Interviewer: The site on RuvC, a Holliday junction endonuclease, offers an exposed strand edge beside a patch where greasy and charged side chains mix. How does a small protein satisfy both?

The target: MRIIGIDPGLRKTGFGIIEQNGQTIKYVTSGTIVIPTDLPLAERLKVIFDNLNQIIRETNPLVAAMEIIFMNTNPATTLLLGQARGAALCAVANNDIKVYEYTALQIKKAVVGTGRAAKNQVQMMVQRLLSLNGLPSSDSADALSCALCHSNINPFRMIMKNLQHSDINDKEKTVKNGRLI

The starting 72-residue minibinder: HLTATLRLFDRDGREVTPEEADRLRAAEGPEFRIMIEIEITSPRGTLEWESLNASAEEAIGVFRRLVAAARQ

Co-folded model of the target and the binder:
Amino acid sequence: MRIIGIDPGLRKTGFGIIEQNGQTIKYVTSGTIVIPTDLPLAERLKVIFDNLNQIIRETNPLVAAMEIIFMNTNPATTLLLGQARGAALCAVANNDIKVYEYTALQIKKAVVGTGRAAKNQVQMMVQRLLSLNGLPSSDSADALSCALCHSNINPFRMIMKNLQHSDINDKEKTVKNGRLI
Amino acid sequence: HLTATLRLFDRDGREVTPEEADRLRAAEGPEFRIMIEIEITSPRGTLEWESLNASAEEAIGVFRRLVAAARQ
């Protein structure tokens, strides 16, 4: 099953695709849509929509994962983020893909094991979790983090498997708290 | 107006030519993977596509498809 993570923004929109088969996670691809800031708003939203449609056609994900936005932050920034998010949601819905939302805390815990992480820690942990040959961009890493959160794989378990040590085998139940929207 | 670039990197992050990538693949075998950066600029903005665990053949295929899509 392929999962697309999306990190919406009116200047840059990040994307990341992983493939999950049971407990196995495989990196597929990632990247960034860079939106011209000199375009009218409607055209900037169309840039997001059109590029996400193309990415979805190329990668054929079954589900999408995104971060929940909170309306109590800076109103101007929240409004802009909501617009970019709306364009992204339309592209996903246009392809009949279900969308799940996660809190920033859920996403950070899924990647670094805690809810407190510097931006470069997220990039480095995504690189380690997916065994990448290079450091993903900031926007790509945030998008991949959403997809990893949806996969519901314990990050310590993934790291121990990569070291080829005994399976730590924490068969603890991990409750998925993503919201279907 | 369309511009498109494809850049290839070895595991140490050094940029390599397609010829160097082919030589590395021949020496390392079919499991050899490289890093790939694709940048496509069109009226639809710029799509920065990365493949951090790809074969050169896979990357060229994606690059050609993305270029073809951008021309539509």
């Amino acid at each position: 099953m392929r999962i697309i993570g999306i990190d919406p923004g009116l200047r840059k929109t990040g994307f990341g695709i992983i493939e999950q088969n049971g407990q196995t996670i495989k990196y597929v691809t990632s990247g960034t849509i860079v939106i011209p800031t000199d375009l009218p708003l409607a055209e900037r939203l169309k840039v997001i929509f059109d590029n996400l449609n193309q990415i979805i056609r190329e990668t054929n994900p079954l589900v999408a994962a995104m971060e929940i936005i909170f309306m109590n932050t800076n109103p101007a920034t929240t409004l802009l983020l909501g617009q970019a998010r709306g364009a992204a949601l339309c592209a996903v819905a246009n392809n009949d893909i279900k969308v799940y939302e996660y809190t920033a805390l859920q996403i950070k815990k899924a990647v670094v094991g805690t809810g407190r992480a510097a931006k470069n820690q997220v990039q480095m942990m995504v690189q380690r979790l997916l065994s990448l040959n290079g450091l993903p961009s900031s926007d790509s890493a945030d998008a991949l983090s959403c997809a990893l959160c949806h996969s519901n794989i314990n990050p310590f378990r993934m790291i121990m498997k990569n070291l080829q040590h005994s399976d730590i085998n924490d068969k603890e139940k991990t409750v998925k708290n993503g919201r279907l929207i | 107006h369309l511009t498109a670039t494809l850049r290839l990197f070895d595991r140490d992050g050094r940029e390599v030519t397609p010829e160097e990538a082919d030589r590395l693949r021949a020496a390392e075998g079919p499991e050899f993977r490289i890093m790939i950066e694709i940048e496509i600029t069109s009226p639809r903005g710029t799509l920065e596509w990365e493949s951090l665990n790809a074969s050169a053949e896979e990357a060229i295929g994606v690059f050609r498809r993305l270029v073809a899509a951008a021309r539509q």

Designer: It lays its third strand along target residues S30 to V34, and its second helix by target Q54 and E58. These structures and all outcomes are computed predictions, not laboratory measurements.

Interviewer: Binder V62 and L66, in that helix, graze target E58 and Q54 respectively. Are V62L and L66Y together tolerated without loss of affinity?

Designer: No, predicted affinity falls sharply, and no convincing bound arrangement emerges. The larger side chains may crowd the helix, but neither can be blamed alone.

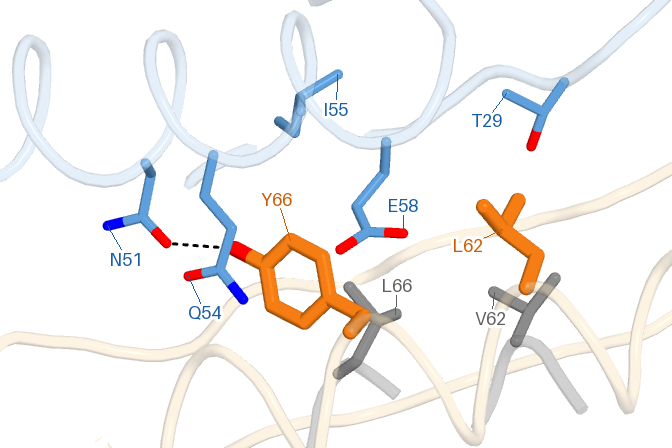
V62L and L66Y near target Q54 and E58, with old side chains gray, new ones orange and target residues blue. Only one of the repeated predictions is pictured each time, with dashes for its possible hydrogen bonds; some don't hold up in repeat predictions, and the text doesn't count them.

Interviewer: Binder loop residue P43 has no steady partner, while strand residue E50 hydrogen-bonds to target Y27, T29, S30 and S140. What are P43D and E50D likely to do to binding?

Designer: Likely enhance it greatly, making this the current lead. D43 brushes target P36 and L39, and D50 keeps only backbone bonds to target Y27 and S30. Binder T46 and S51 gain contact with target V34 and T29, while some other contacts fade. The strand may sit better, though the credit can't be divided.

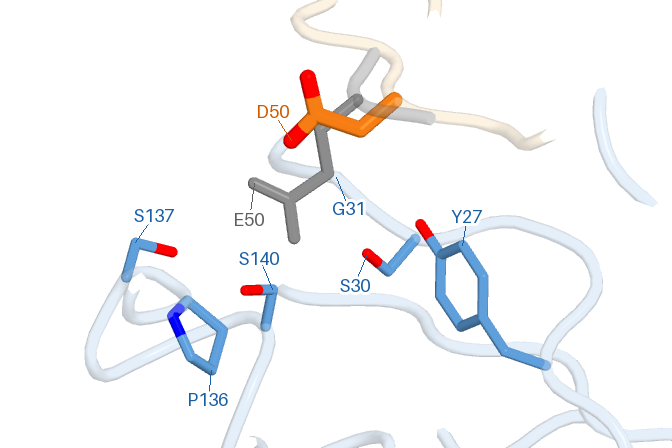
E50D with target Y27, S30 and S140.

Interviewer: On that lead, strand residue L47 rests against target F15. Say what L47V does to the interaction.

Designer: It loosens the modelled interaction considerably. Valine reaches target F15 and N51, but the binder shifts, and its T46 and W49 lose their hold on target V34 and E58. Leucine's extra reach probably keeps the strand seated.

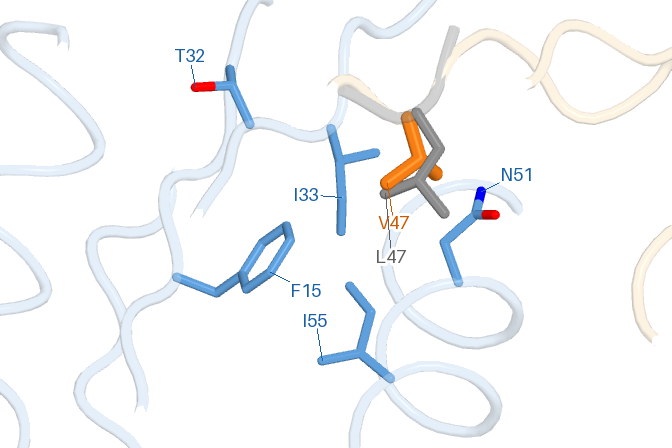
L47V with target F15, N51 and I55.

Interviewer: Binder L66 leans on target Q54 in the current lead. What's the effect of L66A?

Designer: Negative, and heavily so in the prediction, which finds no reliable placement. A methyl group probably can't replace leucine's support for the contact or the helix itself.

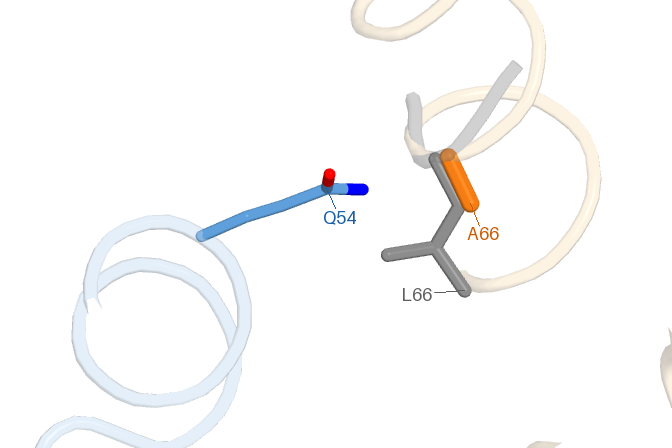
L66A beside target Q54.

Interviewer: Binder E48 lies against target T32 and pairs backbones with it, while helix residue A69 touches target Q54. What do E48Q and A69H do to binding?

Designer: Nothing notable; predicted binding holds steady, and the lead stays. Q48 keeps the backbone bond and H69 still meets target Q54. The acid at 48 seems dispensable, at least in this pairing.

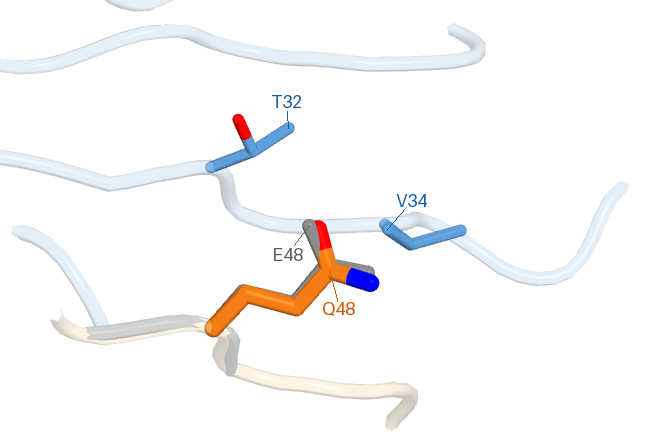
E48Q with target T32 and V34.

Interviewer: Would E48P, at that same partner of target T32, leave the binder binding any differently from the current lead?

Designer: Yes, far more weakly by prediction, with no settled complex. Proline lacks an amide hydrogen and distorts strands, so it probably breaks the pairing that glutamine preserves.

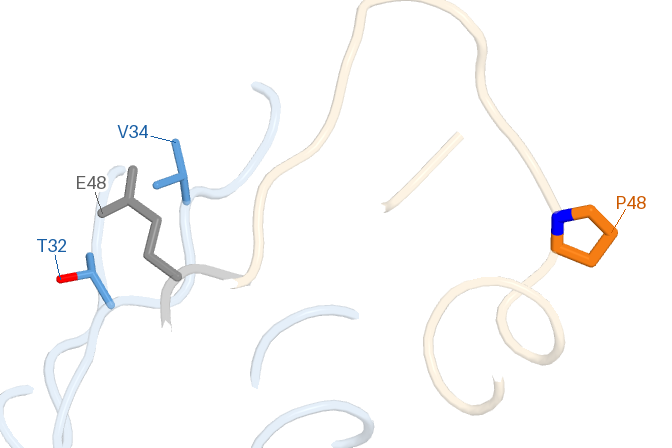
E48P laid onto the earlier design's pose, with target T32 and V34.

Interviewer: Binder loop residue R11 skims target N133, and L66 contacts target Q54. Are R11A and L66V tolerated?

Designer: No, much of the expected affinity is lost. A11 still skims target N133, but V66 meets target E58 instead, and binder T46 loses its packing with target V34. Given the alanine result, I suspect position 66, though R11A may contribute.

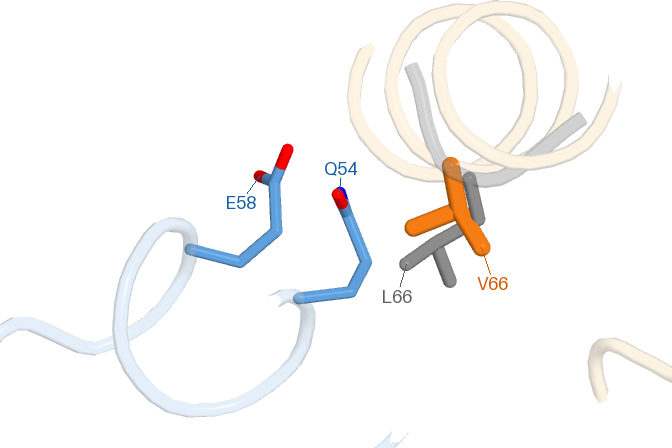
L66V with target Q54 and E58.

Interviewer: Binder loop residue R44 sits near the like-charged target K46, and strand residue W49 covers target F15, T29, I55, E58 and T59. What are R44Q and W49H likely to do?

Designer: Likely diminish binding severely; the model can't place the binder with confidence. Any relief of repulsion is plausibly outweighed by swapping a broad ring for a small polar one, but the two changes aren't separated.

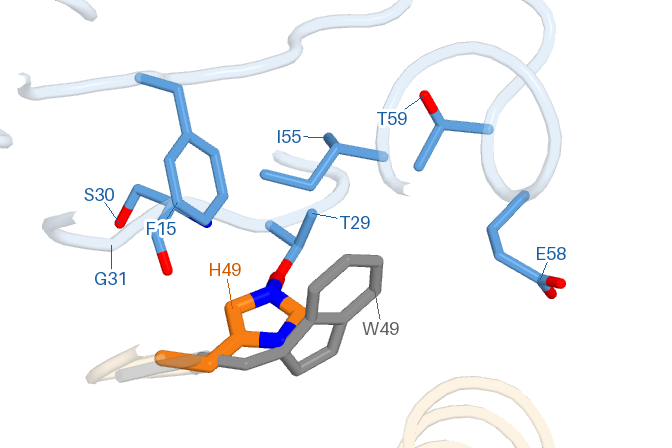
W49H with target F15, T29, I55, E58 and T59.

Interviewer: Binder helix residue R65 forms a salt bridge with target E58. Say what R65Y does to the interaction.

Designer: It loosens it drastically in the prediction, leaving no dependable docking. Tyrosine has no positive charge to offer, which suggests the ion pair helps anchor the helix.

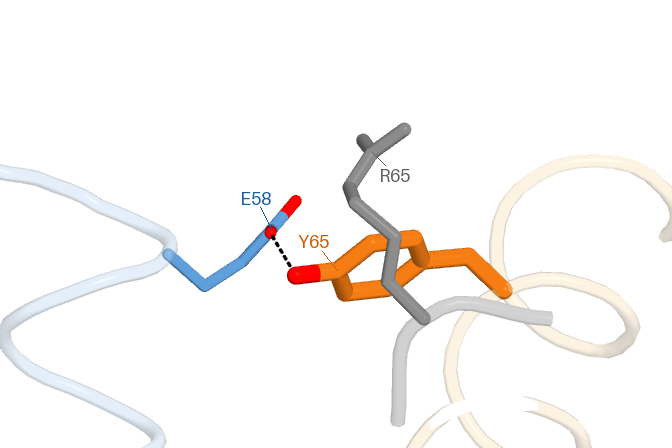
R65Y beside target E58.

Interviewer: Binder V62 lightly touches target E58, and A69 sits against target Q54. What's the effect of V62I with A69F?

Designer: Strongly negative, as computed. I62 presses on target E58 and F69 on target D50 and Q54, yet binder W49 loses target I55 and E58. The added bulk may lever the tryptophan off its patch.

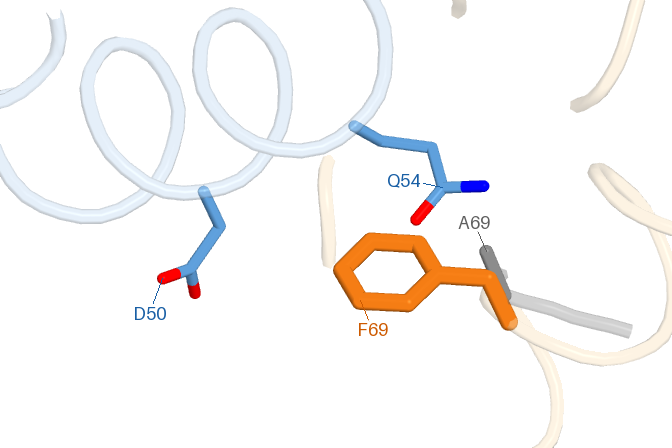
A69F with target D50 and Q54.

Interviewer: At the same two positions, facing target E58 and Q54, what do V62Y and A69I do to binding?

Designer: They weaken predicted binding greatly, and no credible complex forms. Crowding is again plausible, though histidine's acceptance at 69 argues against a simple size limit there.

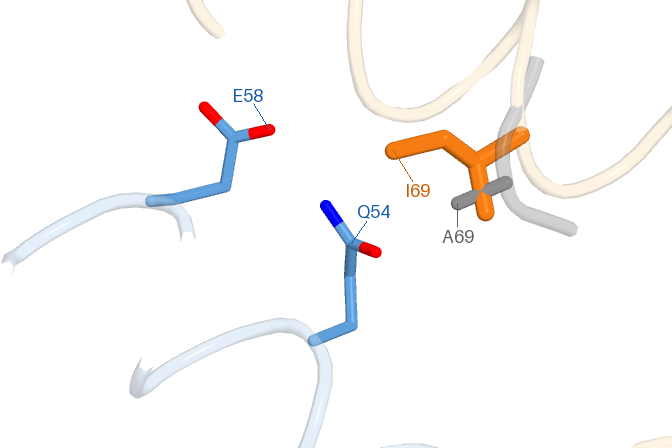
A69I with target Q54 and E58.

Interviewer: Binder strand residue L52 lies on target Y27, and A69 on target Q54. Would L52I with A69R bind any differently from the lead?

Designer: Yes, it's expected to bind much more weakly. R69 keeps target Q54 and bonds to the backbone of target D50, but I52 only grazes target Y27, V28 and T29. Binder D50 also loses its bond to target Y27. That end of the strand may be lifting, through either change.

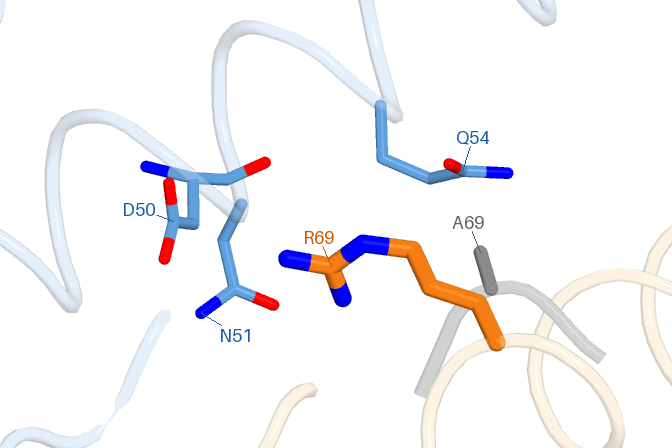
A69R with target D50, N51 and Q54.

Interviewer: Binder W49 spans target F15, T29, I55, E58 and T59. Is W49F tolerated?

Designer: No, modelled affinity drops steeply. Phenylalanine keeps target F15 and T29 but loses the helix residues I55, E58 and T59. Tryptophan's double ring seems needed to bridge the target's sheet and helix.

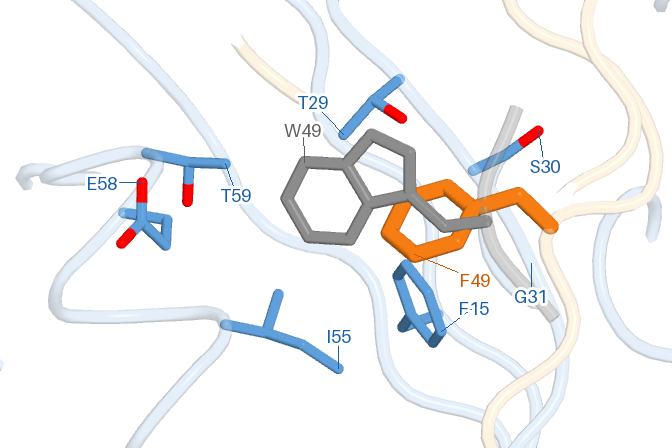
W49F with target F15, T29, I55, E58 and T59.

Interviewer: Binder D50 makes backbone bonds to target Y27 and S30. What's D50R likely to do?

Designer: Likely enhance binding, and this variant becomes the current lead. R50 keeps both bonds, and binder R44 gains contact with target V47. The new side chain shows no partner of its own, so the contacts don't really explain the gain.

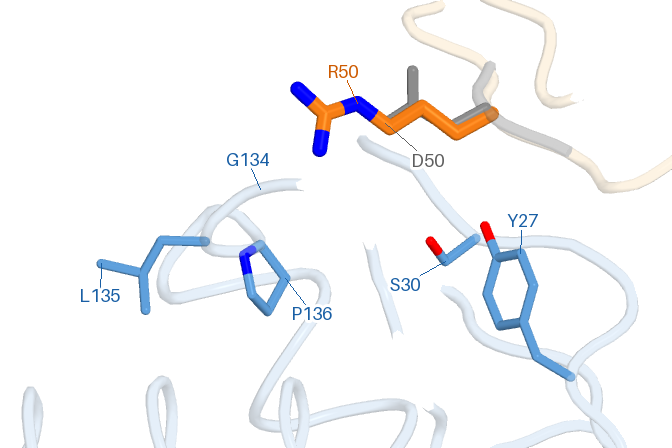
D50R with target Y27, S30 and P136.

Interviewer: Binder R50 now holds those bonds to target Y27 and S30. Say what R50W does to the interaction.

Designer: It loosens the predicted interaction. W50 adds a backbone bond to target T29, but binder R44 and V62 lose their packing with target V47 and E58. The rigid ring may nudge the binder out of position.

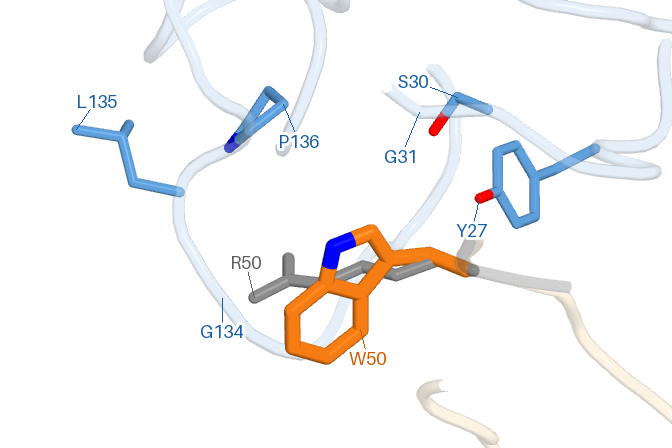
R50W with target Y27, S30 and P136.

Interviewer: Which design comes out best overall?

Designer: The one carrying P43D and, by way of aspartate, E50R. Its predicted binding is far better than the start's, with a confidently modelled interface.

Its sequence: HLTATLRLFDRDGREVTPEEADRLRAAEGPEFRIMIEIEITSDRGTLEWRSLNASAEEAIGVFRRLVAAARQ

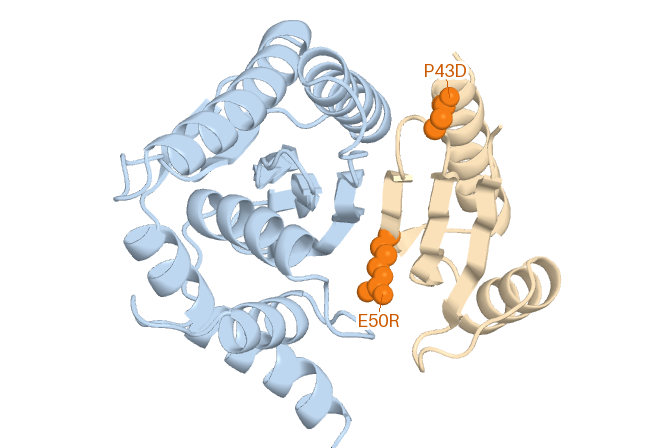
The final complex, with target pale blue, binder pale orange and side chains that differ from the start as orange spheres.

Interviewer: So what does this target want from a binder?

Designer: The predictions favor an unbroken strand, with binder positions 46, 48, 50 and 52 pairing backbones with target V34, T32, S30 and V28. Position 48 appears to accept glutamate or glutamine, and arginine does best of those tried at 50. They favor leucine at 47 against target F15 and tryptophan at 49 across sheet and helix, and, less certainly, leucine at 52 on target Y27. The binder's helix wants arginine at 65 for target E58 and leucine at 66.

They disfavor proline at 48, smaller side chains at 47, 49 or 66, and tyrosine at 65. Enlarging 62 also looks risky, though it only appears alongside other changes.